Target, a pentapeptide repeat-containing protein from an unclassified Halodesulfovibrio (possibly a single domain of it): MRQSHFELLSNGSRAWNNWRNEYPEVEPDLSSADLSEKNLSGYNLHSCNLQHATLANCDLQDVNLTNANLEGANLAGSYVYWTTLSNAKICMLQLAKANVWKPIM

Starting binder, a 74-residue minibinder: SRLPKKYLKQLSEVNKKLLNGEIEIDEAADQEFEIIMKAQDEGFSIKKPSPEDKRQVKEILRQLKEGIEKAEAQ

A model of the two together, with the target as the first chain:
Amino acid sequence: MRQSHFELLSNGSRAWNNWRNEYPEVEPDLSSADLSEKNLSGYNLHSCNLQHATLANCDLQDVNLTNANLEGANLAGSYVYWTTLSNAKICMLQLAKANVWKPIM
Amino acid sequence: SRLPKKYLKQLSEVNKKLLNGEIEIDEAADQEFEIIMKAQDEGFSIKKPSPEDKRQVKEILRQLKEGIEKAEAQ
């Protein structure tokens, strides 16, 4: 992961999303990050590298994960509600460990 | 987040029971539908679920359970 990208998450979803809009060419590197138990609801995580990240027990309600790379990510106990997963690299076994309601595939 | 933690925990418990084999897909979908309806009735800002939403949930749960069974058979 890139430490500066990981630290930007603490600025809240509005600040994160503004940064994403200002620099749309950047693909955040959150690989192997420990994001467990965070409230990430509403974050724009499109095209993020989340390979091997820990997203256990995260609130992912309304998160945009379009084109995100979630290979090897741990989603156990997370809340995948109205989460956008279009073209994300994720398998059904990973989702089976999450709480799922109306994802956008 | 739109759903308070008490409802998130209830939904999580339904999913655990499904994966542990304590309930089947139809019952899990029914229980999840009821939890979302109660949250909506209490005035939380969420979309009212429809019968089509329940059908979609059943299909997702079926695919997830099949994926787990396939992985365990290997």

The site on the target comprised helical residues M92, L93, L95 and A96, strand residues Y79, Y81, N99, V100 and W101, and loop residues N39, S41, D59, Q61, D62, W82, A98 and K102. Every structure and every statement about binding came from prediction, with nothing measured experimentally. Each variant was built on the best design so far, called the reference, and compared with it. The starting binder, which served as the first reference, could not be placed on the target with confidence.

Variant 1 combined L19Y in binder helix 1 with D53P in helix 3, neither of which had assignable contacts. The calculation disfavored the pair, and the binder's position remained uncertain. Proline removes a backbone hydrogen-bond donor and may have disturbed helix 3, but its effect could not be separated from that of the tyrosine.

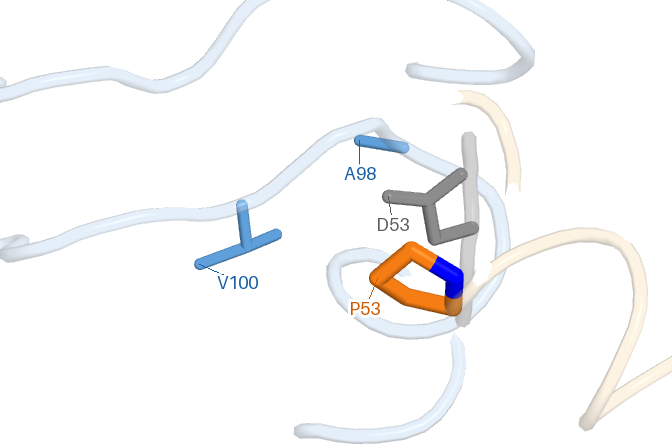
D53P near target A98 and V100, with the old binder laid onto the new pose, the old side chain in gray, the new one in orange and target residues in blue. Throughout, dashed lines are the polar contacts of just the one model drawn; the text counts only contacts that most of the models share.

Variant 2 carried S12R in helix 1, where the serine had no established partner. It was disfavored and yielded no reliable pose. A long, charged side chain may have needed more room than this position offered, although there were no contacts to confirm it.

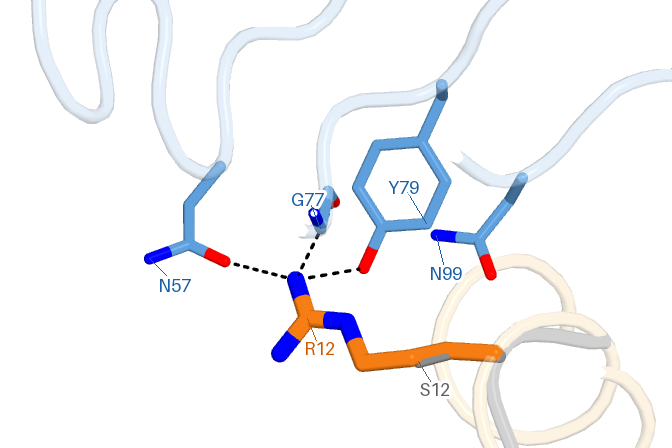
S12R with target N57, G77, Y79 and N99.

In variant 3, L64V shortened a hydrophobic side chain in helix 3, again with no known contacts. The calculation was indifferent, and the reference was kept. Since the binder was still not reliably docked, the tie said little about what the position required.

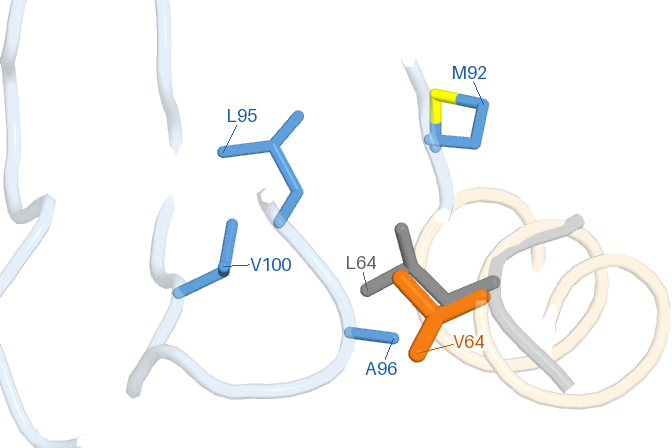
L64V with target M92, L95, A96 and V100.

Variant 4, F33Y, added a hydroxyl to an aromatic ring in helix 2 whose surroundings on the target were undefined. It was neither favored nor disfavored and was not retained. The extra polar group did not settle the binding mode.

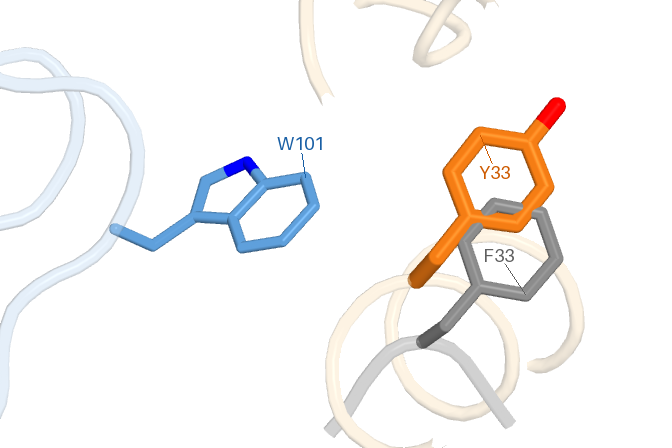
F33Y with target W101.

Variant 5 introduced I36R, also in helix 2 and also without a defined contact. This mutation was disfavored by the calculation, and the pose stayed unresolved. Putting a charge in place of isoleucine may have compromised a hydrophobic surface, either within the binder or facing the target.

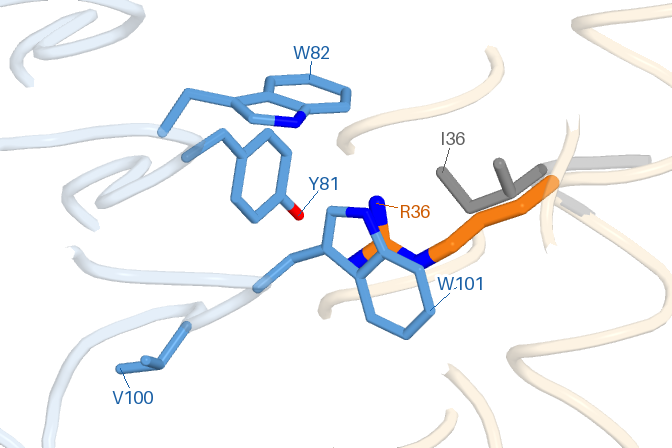
I36R with target Y81, W82, V100 and W101.

Variant 6, S12L+L64F, enlarged side chains in helices 1 and 3, neither yet tied to a target residue. The calculation preferred the reference. No dependable complex emerged, and although added bulk was a possible cause, neither mutation could be singled out.

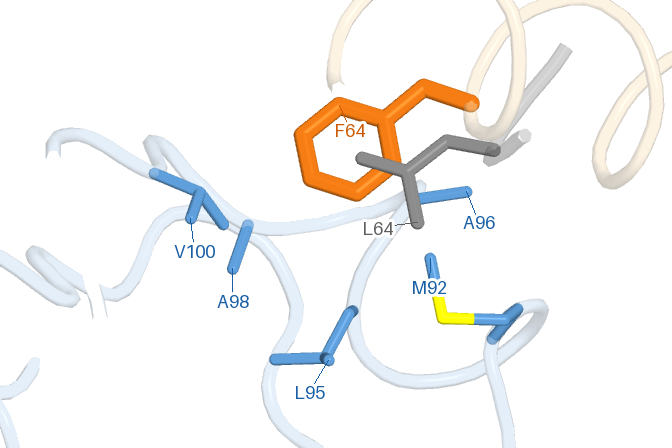
L64F with target M92, L95, A96, A98 and V100.

Variant 7 paired S1N at the binder's N terminus with N15Q in helix 1, two polar positions with no assigned partners. It was favored and became the reference. The binder now adopted a confident pose, in which N1 packed against target W82 and formed a backbone hydrogen bond with target D62, while Q15 hydrogen-bonded to the backbone of target A98 and V100. Glutamine is one methylene longer than asparagine, which plausibly brought its amide within reach of that backbone. This variant alone could not apportion the gain between the mutations.

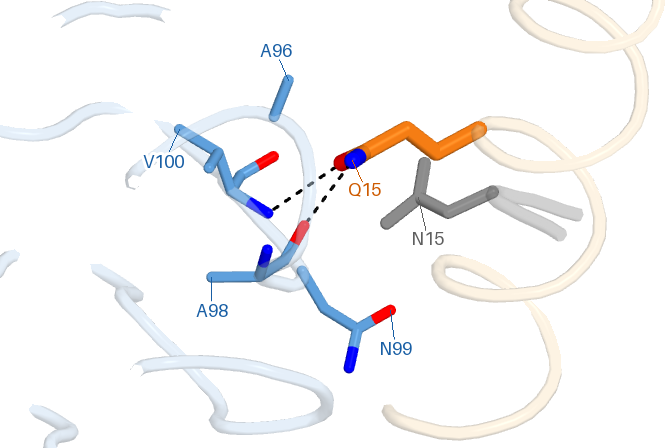
N15Q with target A96, A98, N99 and V100.

Variant 8 was Q15I+I36V. In the reference, binder Q15 bonded to the backbone of target A98 and V100, and binder I36 rested against target W101. The calculation strongly disfavored the combination, and the defined pose disappeared. An isoleucine side chain cannot form hydrogen bonds and valine offers the tryptophan less surface, so either change, or both, could have been responsible.

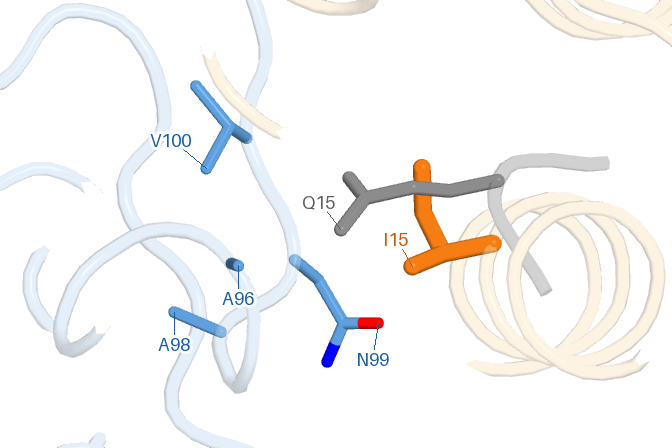
Q15I with target A96, A98, N99 and V100.

Variant 9 joined R2F in the N-terminal loop to G67D in helix 3. Binder R2 had formed a salt bridge with target D59 and a hydrogen bond with target S41, whereas G67 only grazed target M92 and L93. This pair was heavily disfavored, leaving the binder without a reliable placement. Each mutation looked chemically mismatched, since one removed the positive partner of an aspartate and the other set a carboxylate beside hydrophobic side chains, but their costs were not separable.

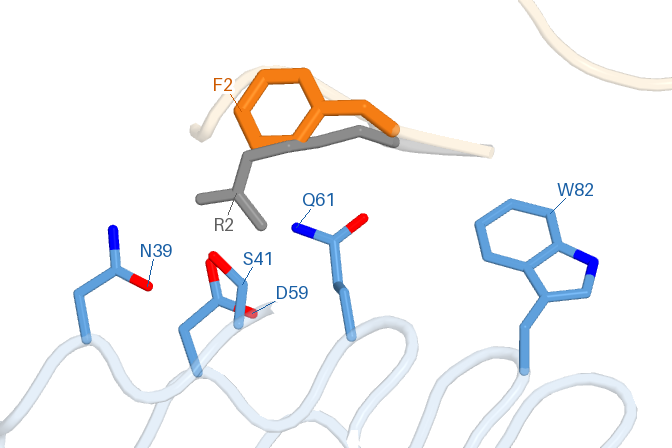
R2F with target N39, S41, D59, Q61 and W82.

Variant 10 made the single mutation Q15Y, replacing the amide that bonded to target A98 and V100. It was disfavored by a wide margin, and the pose could no longer be resolved. Here the loss was attributable to position 15 alone. Tyrosine can hydrogen-bond, but its rigid ring probably could not reproduce the fit of a flexible amide that both donates and accepts.

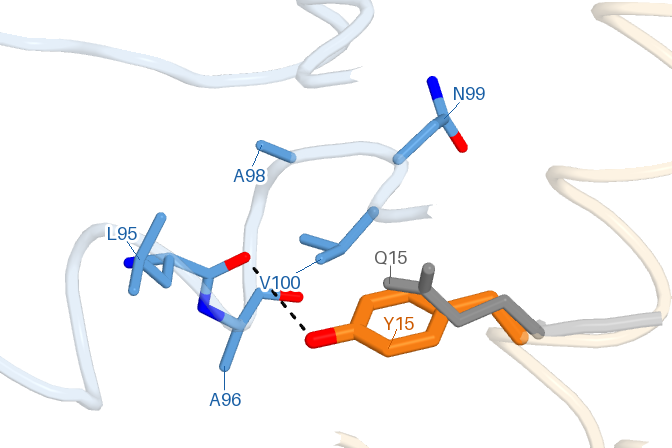
Q15Y with target L95, A96, A98, N99 and V100.

Variant 11, S12A, removed the hydroxyl from a helix 1 serine that both packed against and hydrogen-bonded to target N99. The calculation favored it, and it was carried forward. A12 kept the packing without the hydrogen bond, and binder L11 gained contact with target W101. The bond was evidently dispensable, and alanine may have stabilized the helix while remaining small enough for a close approach. A need for small size also fitted the earlier results with arginine and leucine, although the leucine had not been tested alone.

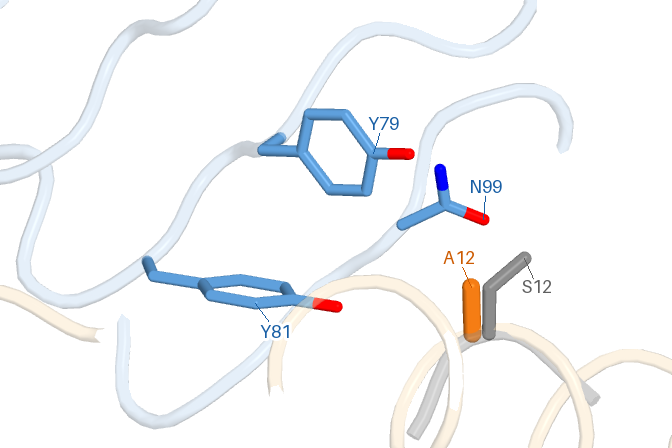
S12A with target Y79, Y81 and N99.

Variant 12 carried L3Q+I68L. Binder L3 lay against target Y81 and W82 and made a backbone hydrogen bond with target Q61, while I68 in helix 3 contacted target A96. The variant was strongly disfavored, and confidence in the pose was lost. A polar glutamine was probably a poor substitute for leucine against the aromatic rings, though the altered branching at position 68 may also have contributed.

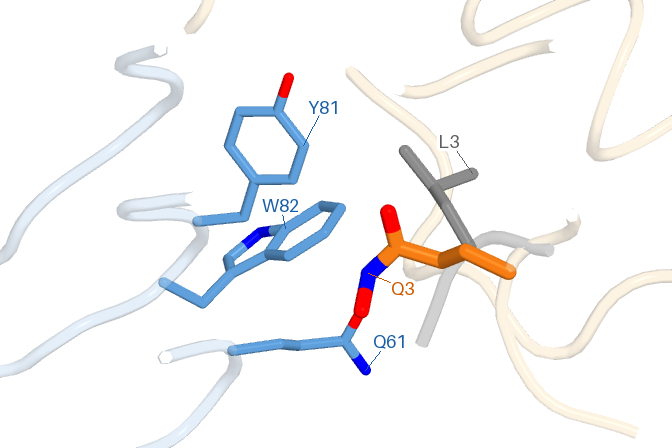
L3Q with target Q61, Y81 and W82.

In variant 13, Q63F placed an aromatic ring where a helix 3 glutamine packed against target M92. The result was disfavored by the calculation. F63 still touched M92, while in the N-terminal loop binder R2 gained packing with target S41 and L3 lost it with target Y81. Methionine often pairs well with aromatic rings, but here the ring added no new partner and may have shifted the binder slightly.

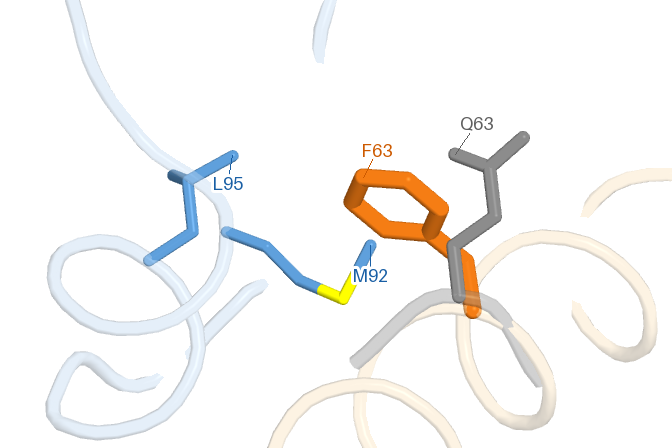
Q63F with target M92 and L95.

Variant 14, L8A, truncated a helix 1 leucine that packed against target Q61, Y79 and Y81 and shared a backbone hydrogen bond with Y81. This mutation was favored, giving a new reference. A8 retained the hydrogen bond and contact with both tyrosines, losing only Q61. The contacts did not explain the gain directly, but a smaller side chain may have eased crowding where the helix met the target's strands.

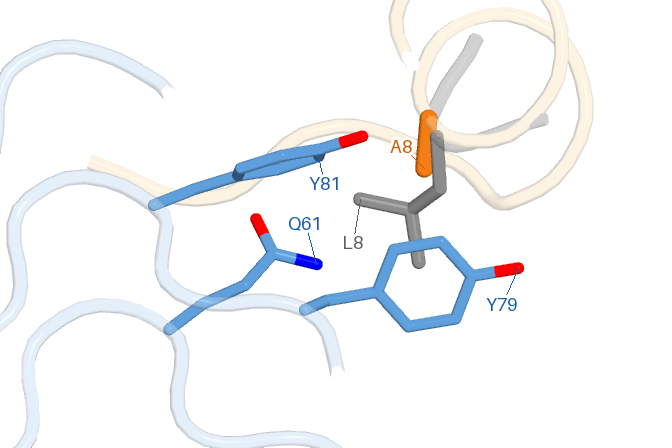
L8A with target Q61, Y79 and Y81.

Variant 15, N1S, restored the original first residue in place of an asparagine that, in this reference, only packed against target W82. The calculation rated the two about equally, so N1 stayed. S1 also touched W82 and made a backbone hydrogen bond with target D62, an interaction that did not require asparagine. This tolerance suggested that N15Q had supplied most of the gain in variant 7.

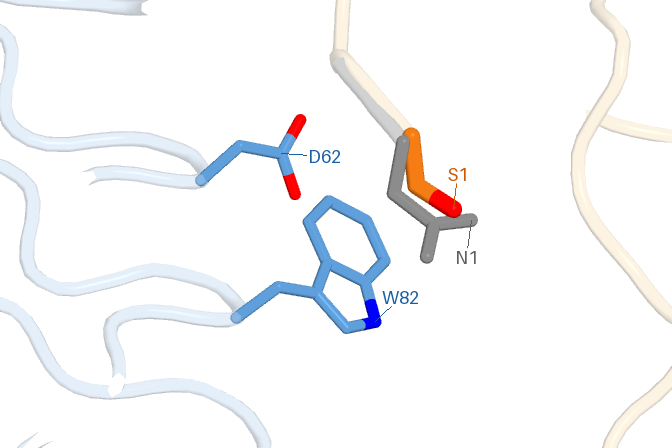
N1S with target D62 and W82.

Variant 16, G67A, added a methyl group to the helix 3 glycine that made only marginal contact with target M92 and L93. It was strongly favored by the calculation and became the reference. A67 packed against both residues, and binder L64 gained contact with M92. The methyl probably filled a small hydrophobic gap while also stabilizing the helix, a reading consistent with the poor showing of the variant that had aspartate here.

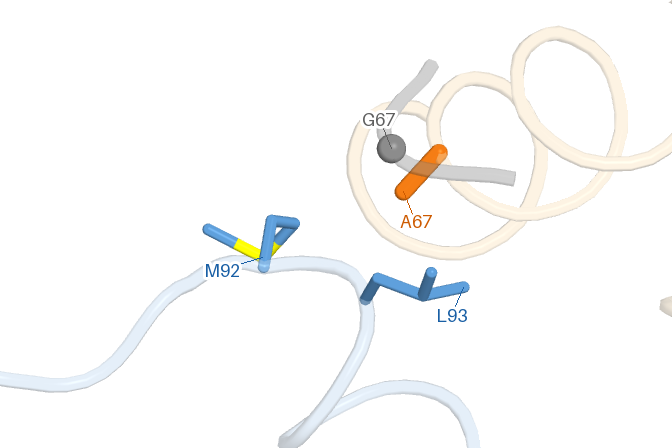
G67A with target M92 and L93.

Variant 17 was A8P+F33Y. Binder A8 touched target Y79 and kept its backbone hydrogen bond with target Y81, and binder F33 packed against target W101. The calculation disfavored this variant markedly. P8 preserved the alanine's contacts, but Y33 had no persistent contact with the target. Both the lost tryptophan packing and proline strain in helix 1 were plausible causes. F33Y alone had been neutral, but only in a binder with no reliable pose, so that result did not clear it.

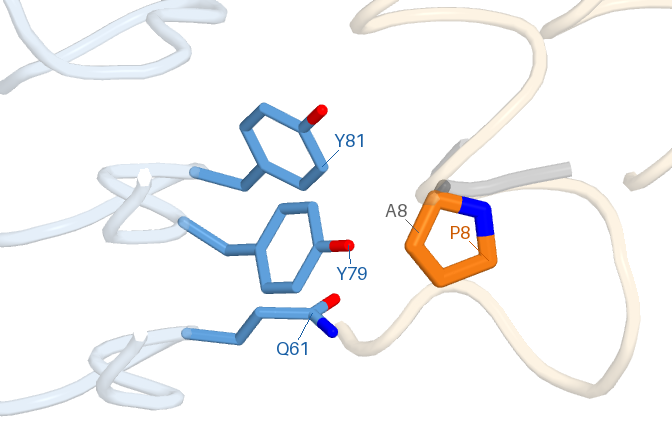
A8P with target Q61, Y79 and Y81.

Variant 18 combined Q15A+L64F. Binder Q15 held the backbone of target A98 and V100, and L64 sat against target M92, L95, A96 and V100. The pair was sharply disfavored. A15 lost the hydrogen bonds and merely brushed target N99, whereas F64 kept the leucine's partners. Elsewhere, binder I60 gained contact with target P103 and F33 lost contact with target W101. Removal of the glutamine was a likely cause, in line with the other substitutions at position 15, but crowding by phenylalanine could not be excluded.

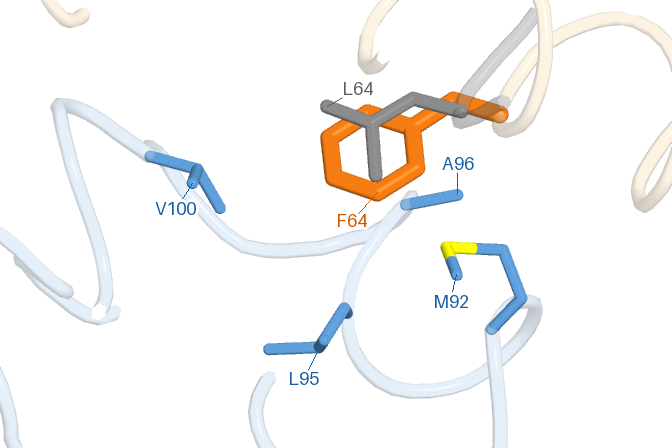
L64F with target M92, L95, A96 and V100.

Variant 19, D53Y, replaced a helix 3 aspartate that packed against target K102 and formed a salt bridge with it. It was disfavored, and the reference stood. Y53 kept the packing but lost the charge pairing. New contacts arose between binder A8 and target Y81 and between binder F44 and target W82, along with a hydrogen bond from binder Q56 to K102, yet these apparently did not make up for the salt bridge.

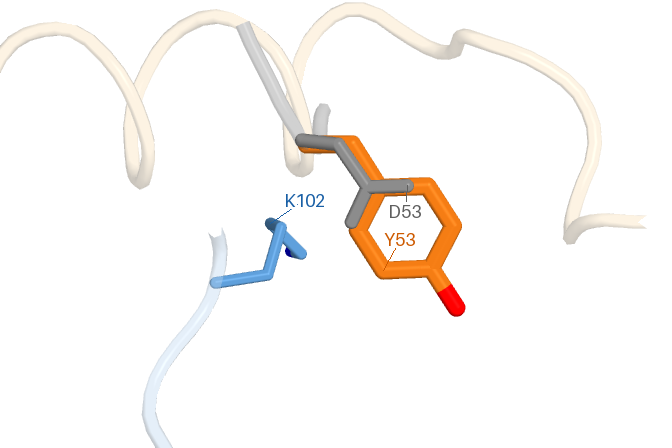
D53Y with target K102.

The best design overall was variant 16, which carried S1N+L8A+S12A+N15Q+G67A. The calculation strongly favored it over the starting binder and placed it on the target with confidence.

Final binder: NRLPKKYAKQLAEVQKKLLNGEIEIDEAADQEFEIIMKAQDEGFSIKKPSPEDKRQVKEILRQLKEAIEKAEAQ

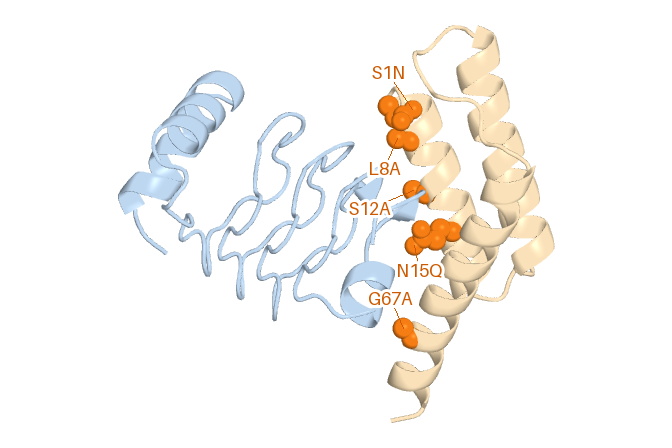
The whole final complex, with the target in pale blue, the binder in pale orange and side chains that differ from the start as orange spheres.

Taken together, the predictions favored a binder with a few well-placed polar groups amid close hydrophobic packing. The best-supported polar requirement was glutamine at binder position 15, reaching the backbone of target A98 and V100. An acidic residue at position 53 suited target K102, and arginine at position 2 paired with target D59 and S41, although it was only ever changed alongside another residue. Position 1 accepted serine or asparagine. Alanine was preferred at binder positions 8, 12 and 67, facing target Y79 and Y81, N99, and M92 and L93, respectively.

In the modelled interface, binder L3 and I46 covered target W82, with L3 and L11 also meeting target Y81. Target W101 was surrounded by binder L11, E32, F33, I36 and V57, and the hydrophobic patch around target M92, L93, L95 and A96 was met by binder I60, Q63, L64, A67, I68 and A71. Several of these positions were never varied, so their roles rested on the structure alone. The predictions argued against replacing Q15, placing large side chains at position 12, or introducing aromatic rings at positions 53 and 63. More tentatively, they argued against helical prolines and against polar or charged groups at binder positions 3, 36 and 67.